The starting design is a 63-residue minibinder with a short strand near its N terminus and three helices. It sits against a bacterial mRNA interferase toxin of the RelE/StbE family, part of a type II toxin-antitoxin system. All structures and binding outcomes here are computed; none is measured.

Target: MAFLLADSFQASLEKLNGDEQKAAKLAAFELQINPANPGLQCHRLDNIKDKNFWSARASRDIRLIFHRVEGSVMLCYVGHHDPLLRLGLASQDRNPSCNRPGPDR

Starting binder: VLEINFLPSNSKERERNMRITLAFFKTRGRPRKEVEKLIKKLFKAFKKGNIKKARKIVRELVA

The binder's strand pairs with a target strand, L2 and I4 making backbone hydrogen bonds to target L5 and F3. From the first helix, binder F24 reaches target L5, L13 and K25. Binder L42, F46, A54 and V58 gather around target F29, binder R55 forms a salt bridge with target E30, and binder V62 lies against target K22, K25 and L26. Every edit is made to the binder, on the best design so far, which I call the baseline.

The I4T and V62A variant is predicted to bind more loosely than the baseline. In the baseline, I4 rests on target L5 and V62 on the target helix carrying L26. Both edits remove nonpolar surface, a plausible cost, but the variant has no reliable pose and I cannot separate their effects.

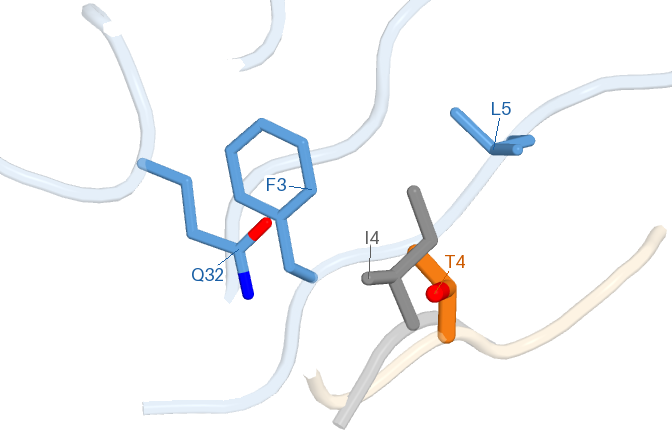
The I4T edit near target F3, L5 and Q32, with the old side chain gray, the new one orange and target residues blue. Each close-up shows one of several predicted models, with close polar atoms joined by dashes; the description keeps to bonds found in a majority of the models.

Once F24N and R59Q are introduced, the modelled binding is far weaker. The complex is too uncertain to read. Binder R59 only grazes target L26 to begin with, so I suspect the small, polar asparagine replacing a ring that lies against target L5 and L13, though the pair cannot prove it.

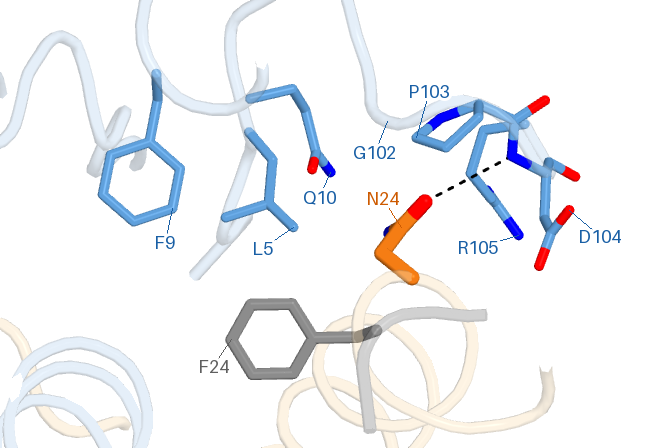
The F24N edit with target L5, F9, Q10 and G102 to R105.

If the binder takes L42F, its complex is expected to form less readily. The leucine, on the second helix, is one of the side chains around target F29, and the variant finds no dependable placement. Perhaps that cluster has no room for a rigid ring here.

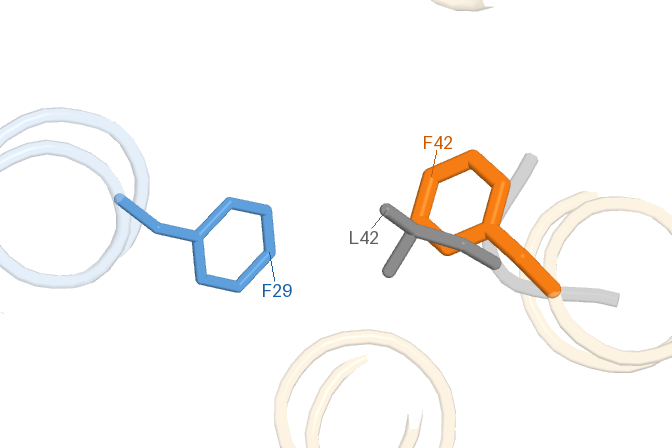
The L42F edit beside target F29, with the variant laid onto the earlier design's pose.

With R59I, predicted binding comes out about equal to the baseline. Arginine and isoleucine both just brush target L26 from the third helix, which probably explains why losing the charge matters so little. The baseline keeps R59.

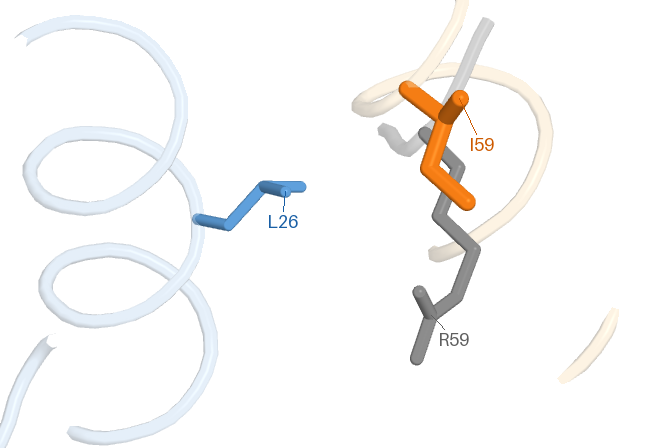
The R59I edit beside target L26.

The F24M and T27Q variant is likely, by the computation, to be a looser binder. Methionine keeps position 24 hydrophobic but trades a flat ring for a flexible chain, while T27 is a loop residue only skimming target K25. No trustworthy pose emerges to show which edit matters.

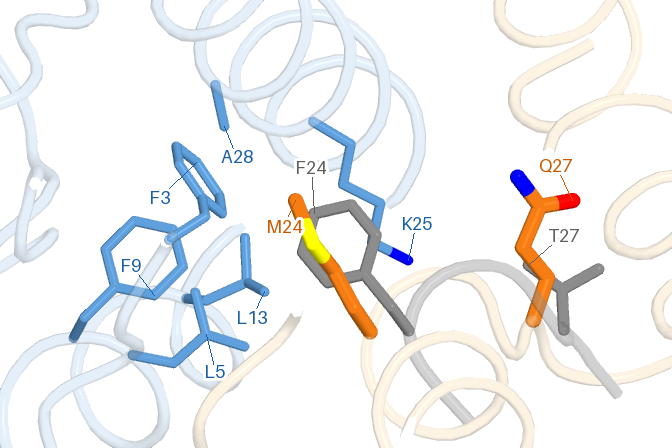
The F24M and T27Q edits with target F3, L5, F9, L13, K25 and A28.

Once F25Y is made, the binder is predicted to hold the target far more tightly. The phenylalanine, on the first helix, hardly meets target K25, whereas the tyrosine settles against it. Elsewhere, binder I4 gains packing on target F3 and a backbone hydrogen bond to target Q32, and binder R55 now rests on target I33. A ring with a polar tip suits a lysine's nonpolar stem and charged end, and I infer that it helps seat the whole binder. This variant becomes the baseline.

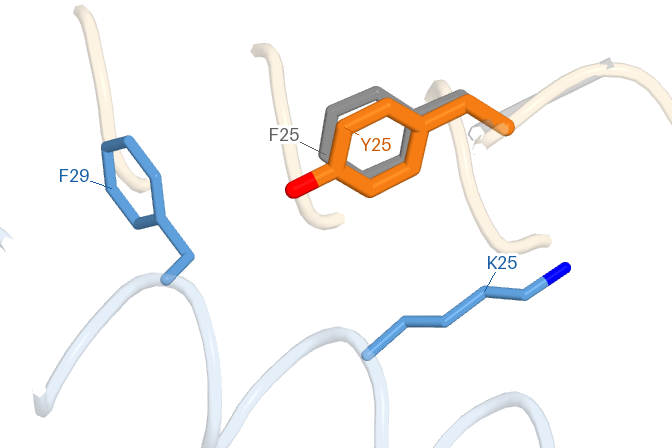
The F25Y edit with target K25 and F29.

If the binder undergoes I4V and F24I, the modelled complex forms far less readily. In this baseline, I4 lies on target F3 and L5, and F24 touches target F9 as well as L5, L13 and K25. Both replacements are smaller and may leave gaps, although the pose is too doubtful to confirm that.

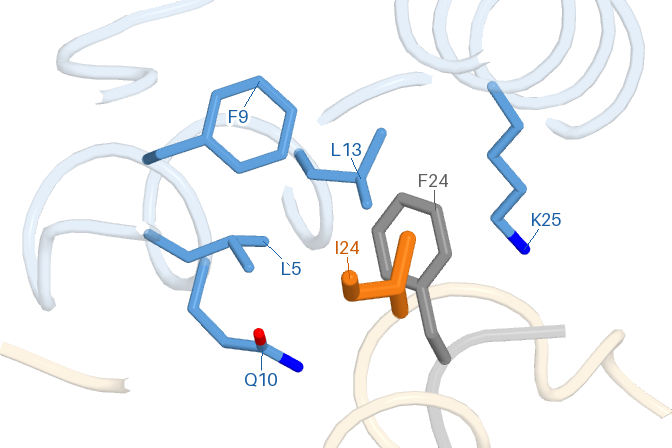
The F24I edit with target L5, F9, Q10, L13 and K25.

With E3G and Y25W, computed binding comes out far weaker. Tryptophan still lies against target K25, but glycine gives up the glutamate's packing on target L4. Binder V1 loses a backbone hydrogen bond to target D7, and binder I4 loses its packing on target F3 and its bond to target Q32. Glycine may loosen the strand, or the larger ring may shift the binder.

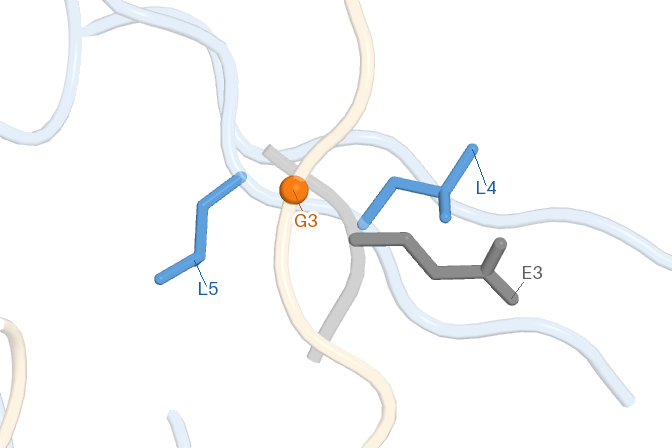
The E3G edit near target L4 and L5, with the old binder laid onto the new pose.

The Y25F and I51T variant is predicted to be far looser than the baseline. Position 51 only grazes target I33 either way, while the restored phenylalanine falls back to a glancing contact with target K25. Binder A54 picks up target F29, but I4 loses its packing on target F3 and its bond to target Q32, and F24 loses target F9. This largely mirrors F25Y and supports a role for the hydroxyl, though I51T may contribute.

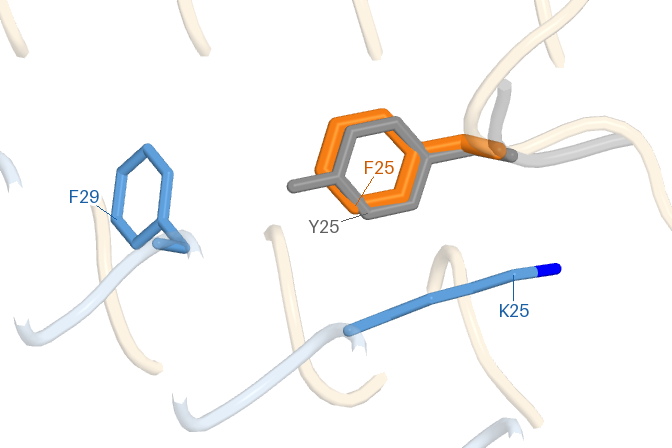
The Y25F edit with target K25 and F29.

Once F24W is in place, the binder is expected to bind more loosely. Tryptophan keeps the phenylalanine's contacts with target L5, F9, L13 and K25, including the backbone hydrogen bond to K25. However, binder Y25 no longer rests on that lysine, so the extra bulk seems to come at its neighbor's expense.

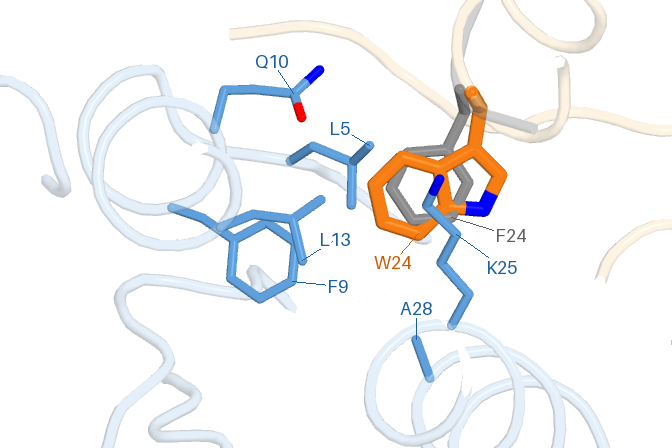
The F24W edit with target L5, F9, Q10, L13, K25 and A28.

If the binder takes F24L and A63E, its complex is predicted to form far less readily. Leucine keeps target L5 and the backbone bond to target K25, but no longer lies against F9, L13 or K25. The binder's bonds to target D7 and Q32 also go. Terminal position 63 stays only marginally in touch with target K22.

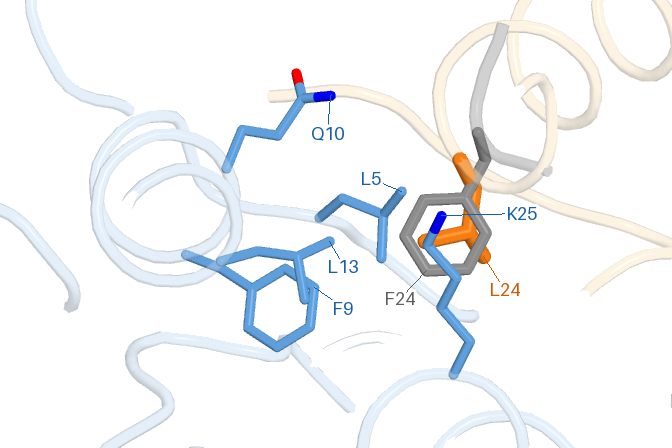
The F24L edit with target L5, F9, Q10, L13 and K25.

With F24L alone, modelled binding again comes out far weaker, this time without a reliable pose. The leucine is therefore enough to cause a large loss without A63E. Hydrophobicity alone appears insufficient here; the site seems to fit the size and flat shape of phenylalanine.

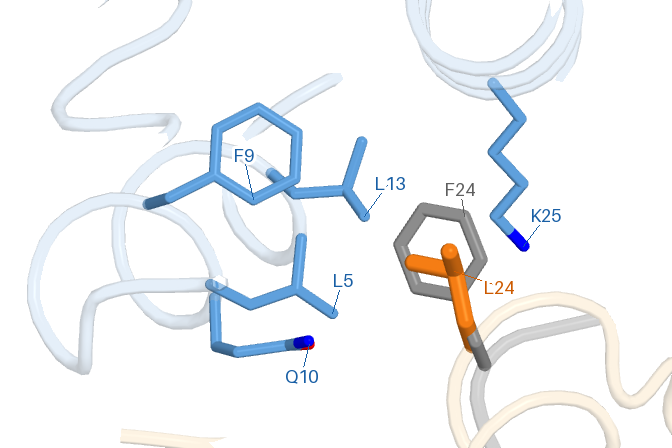
The lone F24L edit among target L5, F9, Q10, L13 and K25.

The F6G and F46M variant is computed to be a far looser binder. F6, in the loop after the strand, lies on target F29 and Q32, and glycine makes no lasting contact. Methionine at 46 keeps target F29 but loses I33. Binder A54 gains target F29, while V1 loses its bond to target D7 and R59 slips from target L26. Removing both rings probably leaves target F29 poorly covered.

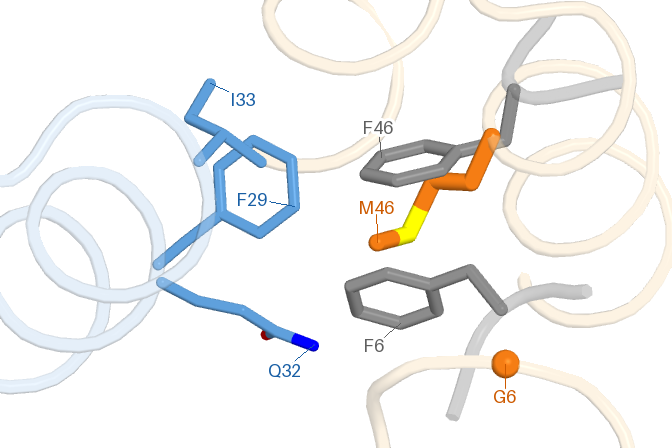
The F46M and F6G edits with target F29, Q32 and I33.

Once F6A and F24L are combined, predicted binding is far weaker. The edits remove rings from beside target F29 and L13, respectively, and leave no convincing pose. Since F24L does this by itself, the variant says little about alanine at position 6.

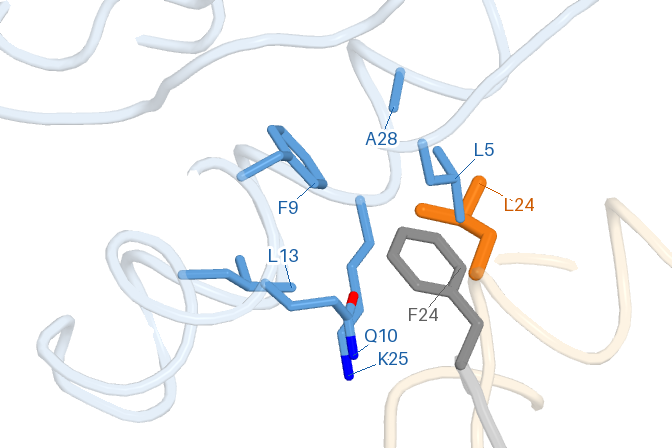
The F24L edit with target L5, F9, Q10, L13, K25 and A28.

If the binder undergoes E3L and A63G, the complex is expected to form far less readily. Leucine keeps the contact with target L4 and adds target A2, while position 63 still just brushes target K22. The contacts do not explain the loss.

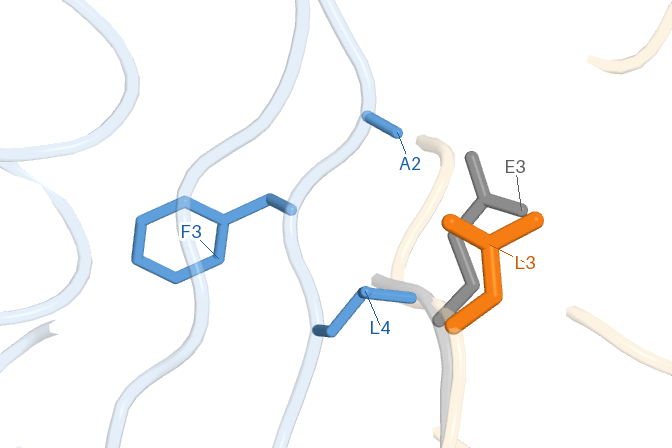
The E3L edit with target A2, F3 and L4.

With V1I and E3Q, predicted binding comes out far weaker than the baseline. Isoleucine keeps target L4 and M74 and adds P101, but loses the backbone bond to target D7. Glutamine stays on target L4, while binder I4 loses its bond to target Q32. Glycine, leucine and glutamine all remove the charge at position 3, which may matter, but each comes with a second edit.

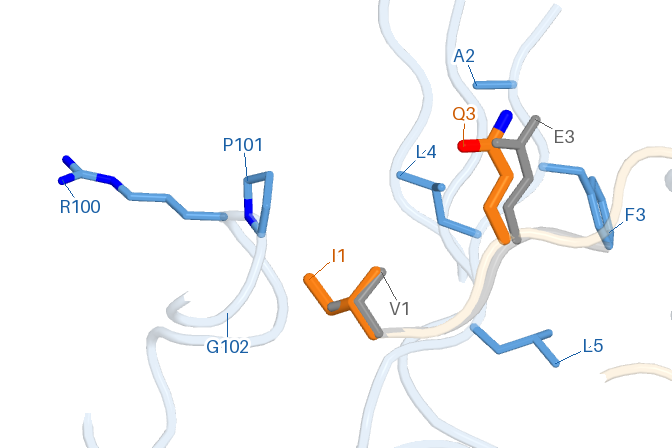
The V1I and E3Q edits with target A2 to L5 and R100 to G102.

The I4L and A63Q variant is predicted to be tighter than the baseline. Leucine keeps the strand pairing and packing with target F3 and the bond to target Q32, while giving up target L5. Glutamine, like alanine, only skims target K22. No new contact accounts for the gain, and neither edit can be credited alone. Both carry forward into the new baseline.

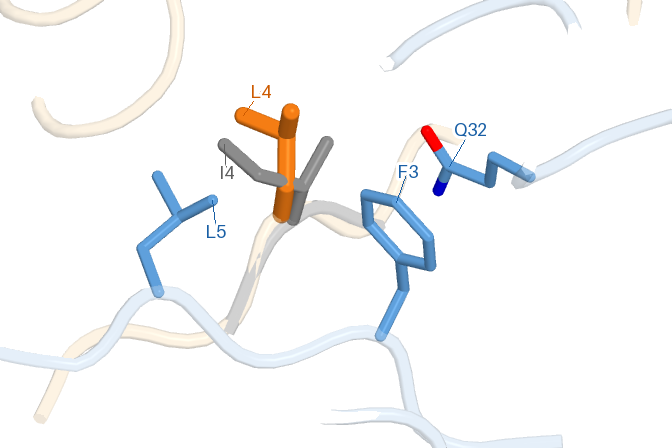
The I4L edit with target F3, L5 and Q32.

Once V1P and F6L are introduced, the modelled binder holds the target about as before. Proline keeps target M74 but loses L4 and the bond to D7, and leucine keeps target F29 but loses Q32. Those lost contacts look dispensable in this combination. The baseline is unchanged.

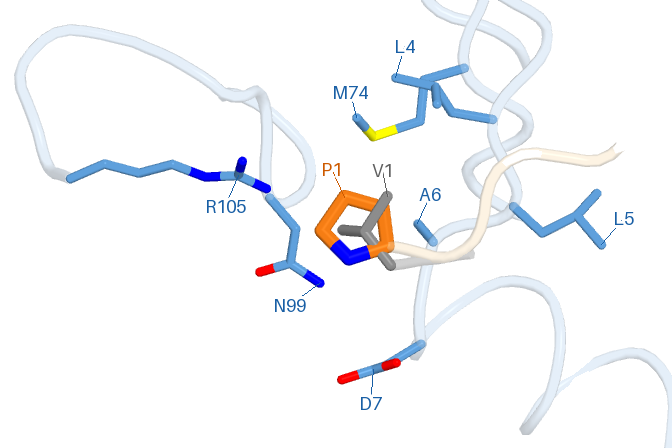
The V1P edit with target L4 to D7, M74, N99 and R105.

If the binder takes V1P and K41R, its complex is predicted to form about as readily. Proline lies on target L4 and M74, again without the bond to D7, so that bond seems nonessential. Neither lysine nor arginine at position 41, on the second helix, has a lasting target contact. The baseline again stands.

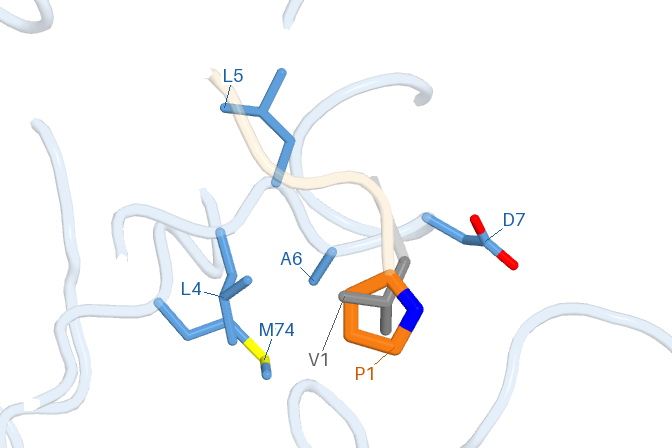
The V1P edit with target L4, L5, A6, D7 and M74.

The best design overall carries F25Y, I4L and A63Q. It is predicted to bind far better than the start, and its modelled interface is confident.

Final binder: VLELNFLPSNSKERERNMRITLAFYKTRGRPRKEVEKLIKKLFKAFKKGNIKKARKIVRELVQ

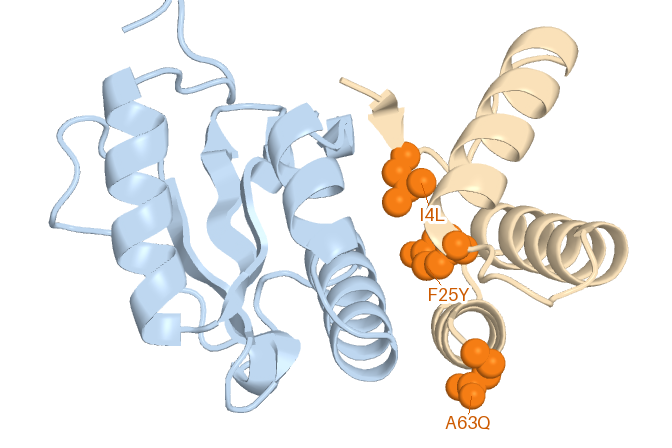
The final complex, with the target pale blue, the binder pale orange and the side chains that differ from the start as orange spheres.

For this target, the predictions favor a binder that pairs a strand with target F3 and L5 and covers the neighboring helices with closely fitted side chains. The clearest preferences are phenylalanine at binder position 24, against target L5, F9, L13 and K25, and tyrosine at 25, along target K25. On the strand, they favor keeping L2 and E3, with leucine at 4, although that leucine is tested only alongside Q63.

Around target F29, the favored design has a hydrophobic cluster of binder F6, L42, F46 and V58, with leucine apparently acceptable at 6. Binder V62 covers target L26, and binder R55 pairs with target E30, though that salt bridge is never tested. Binder positions 1, 41 and 59 tolerate some change. The predictions argue against replacing F24 with anything smaller or larger and against putting a ring at 42. Less firmly, since the evidence comes from paired edits, they discourage removing the charge at 3, trimming positions 4 and 62 together, or stripping the rings from both 6 and 46.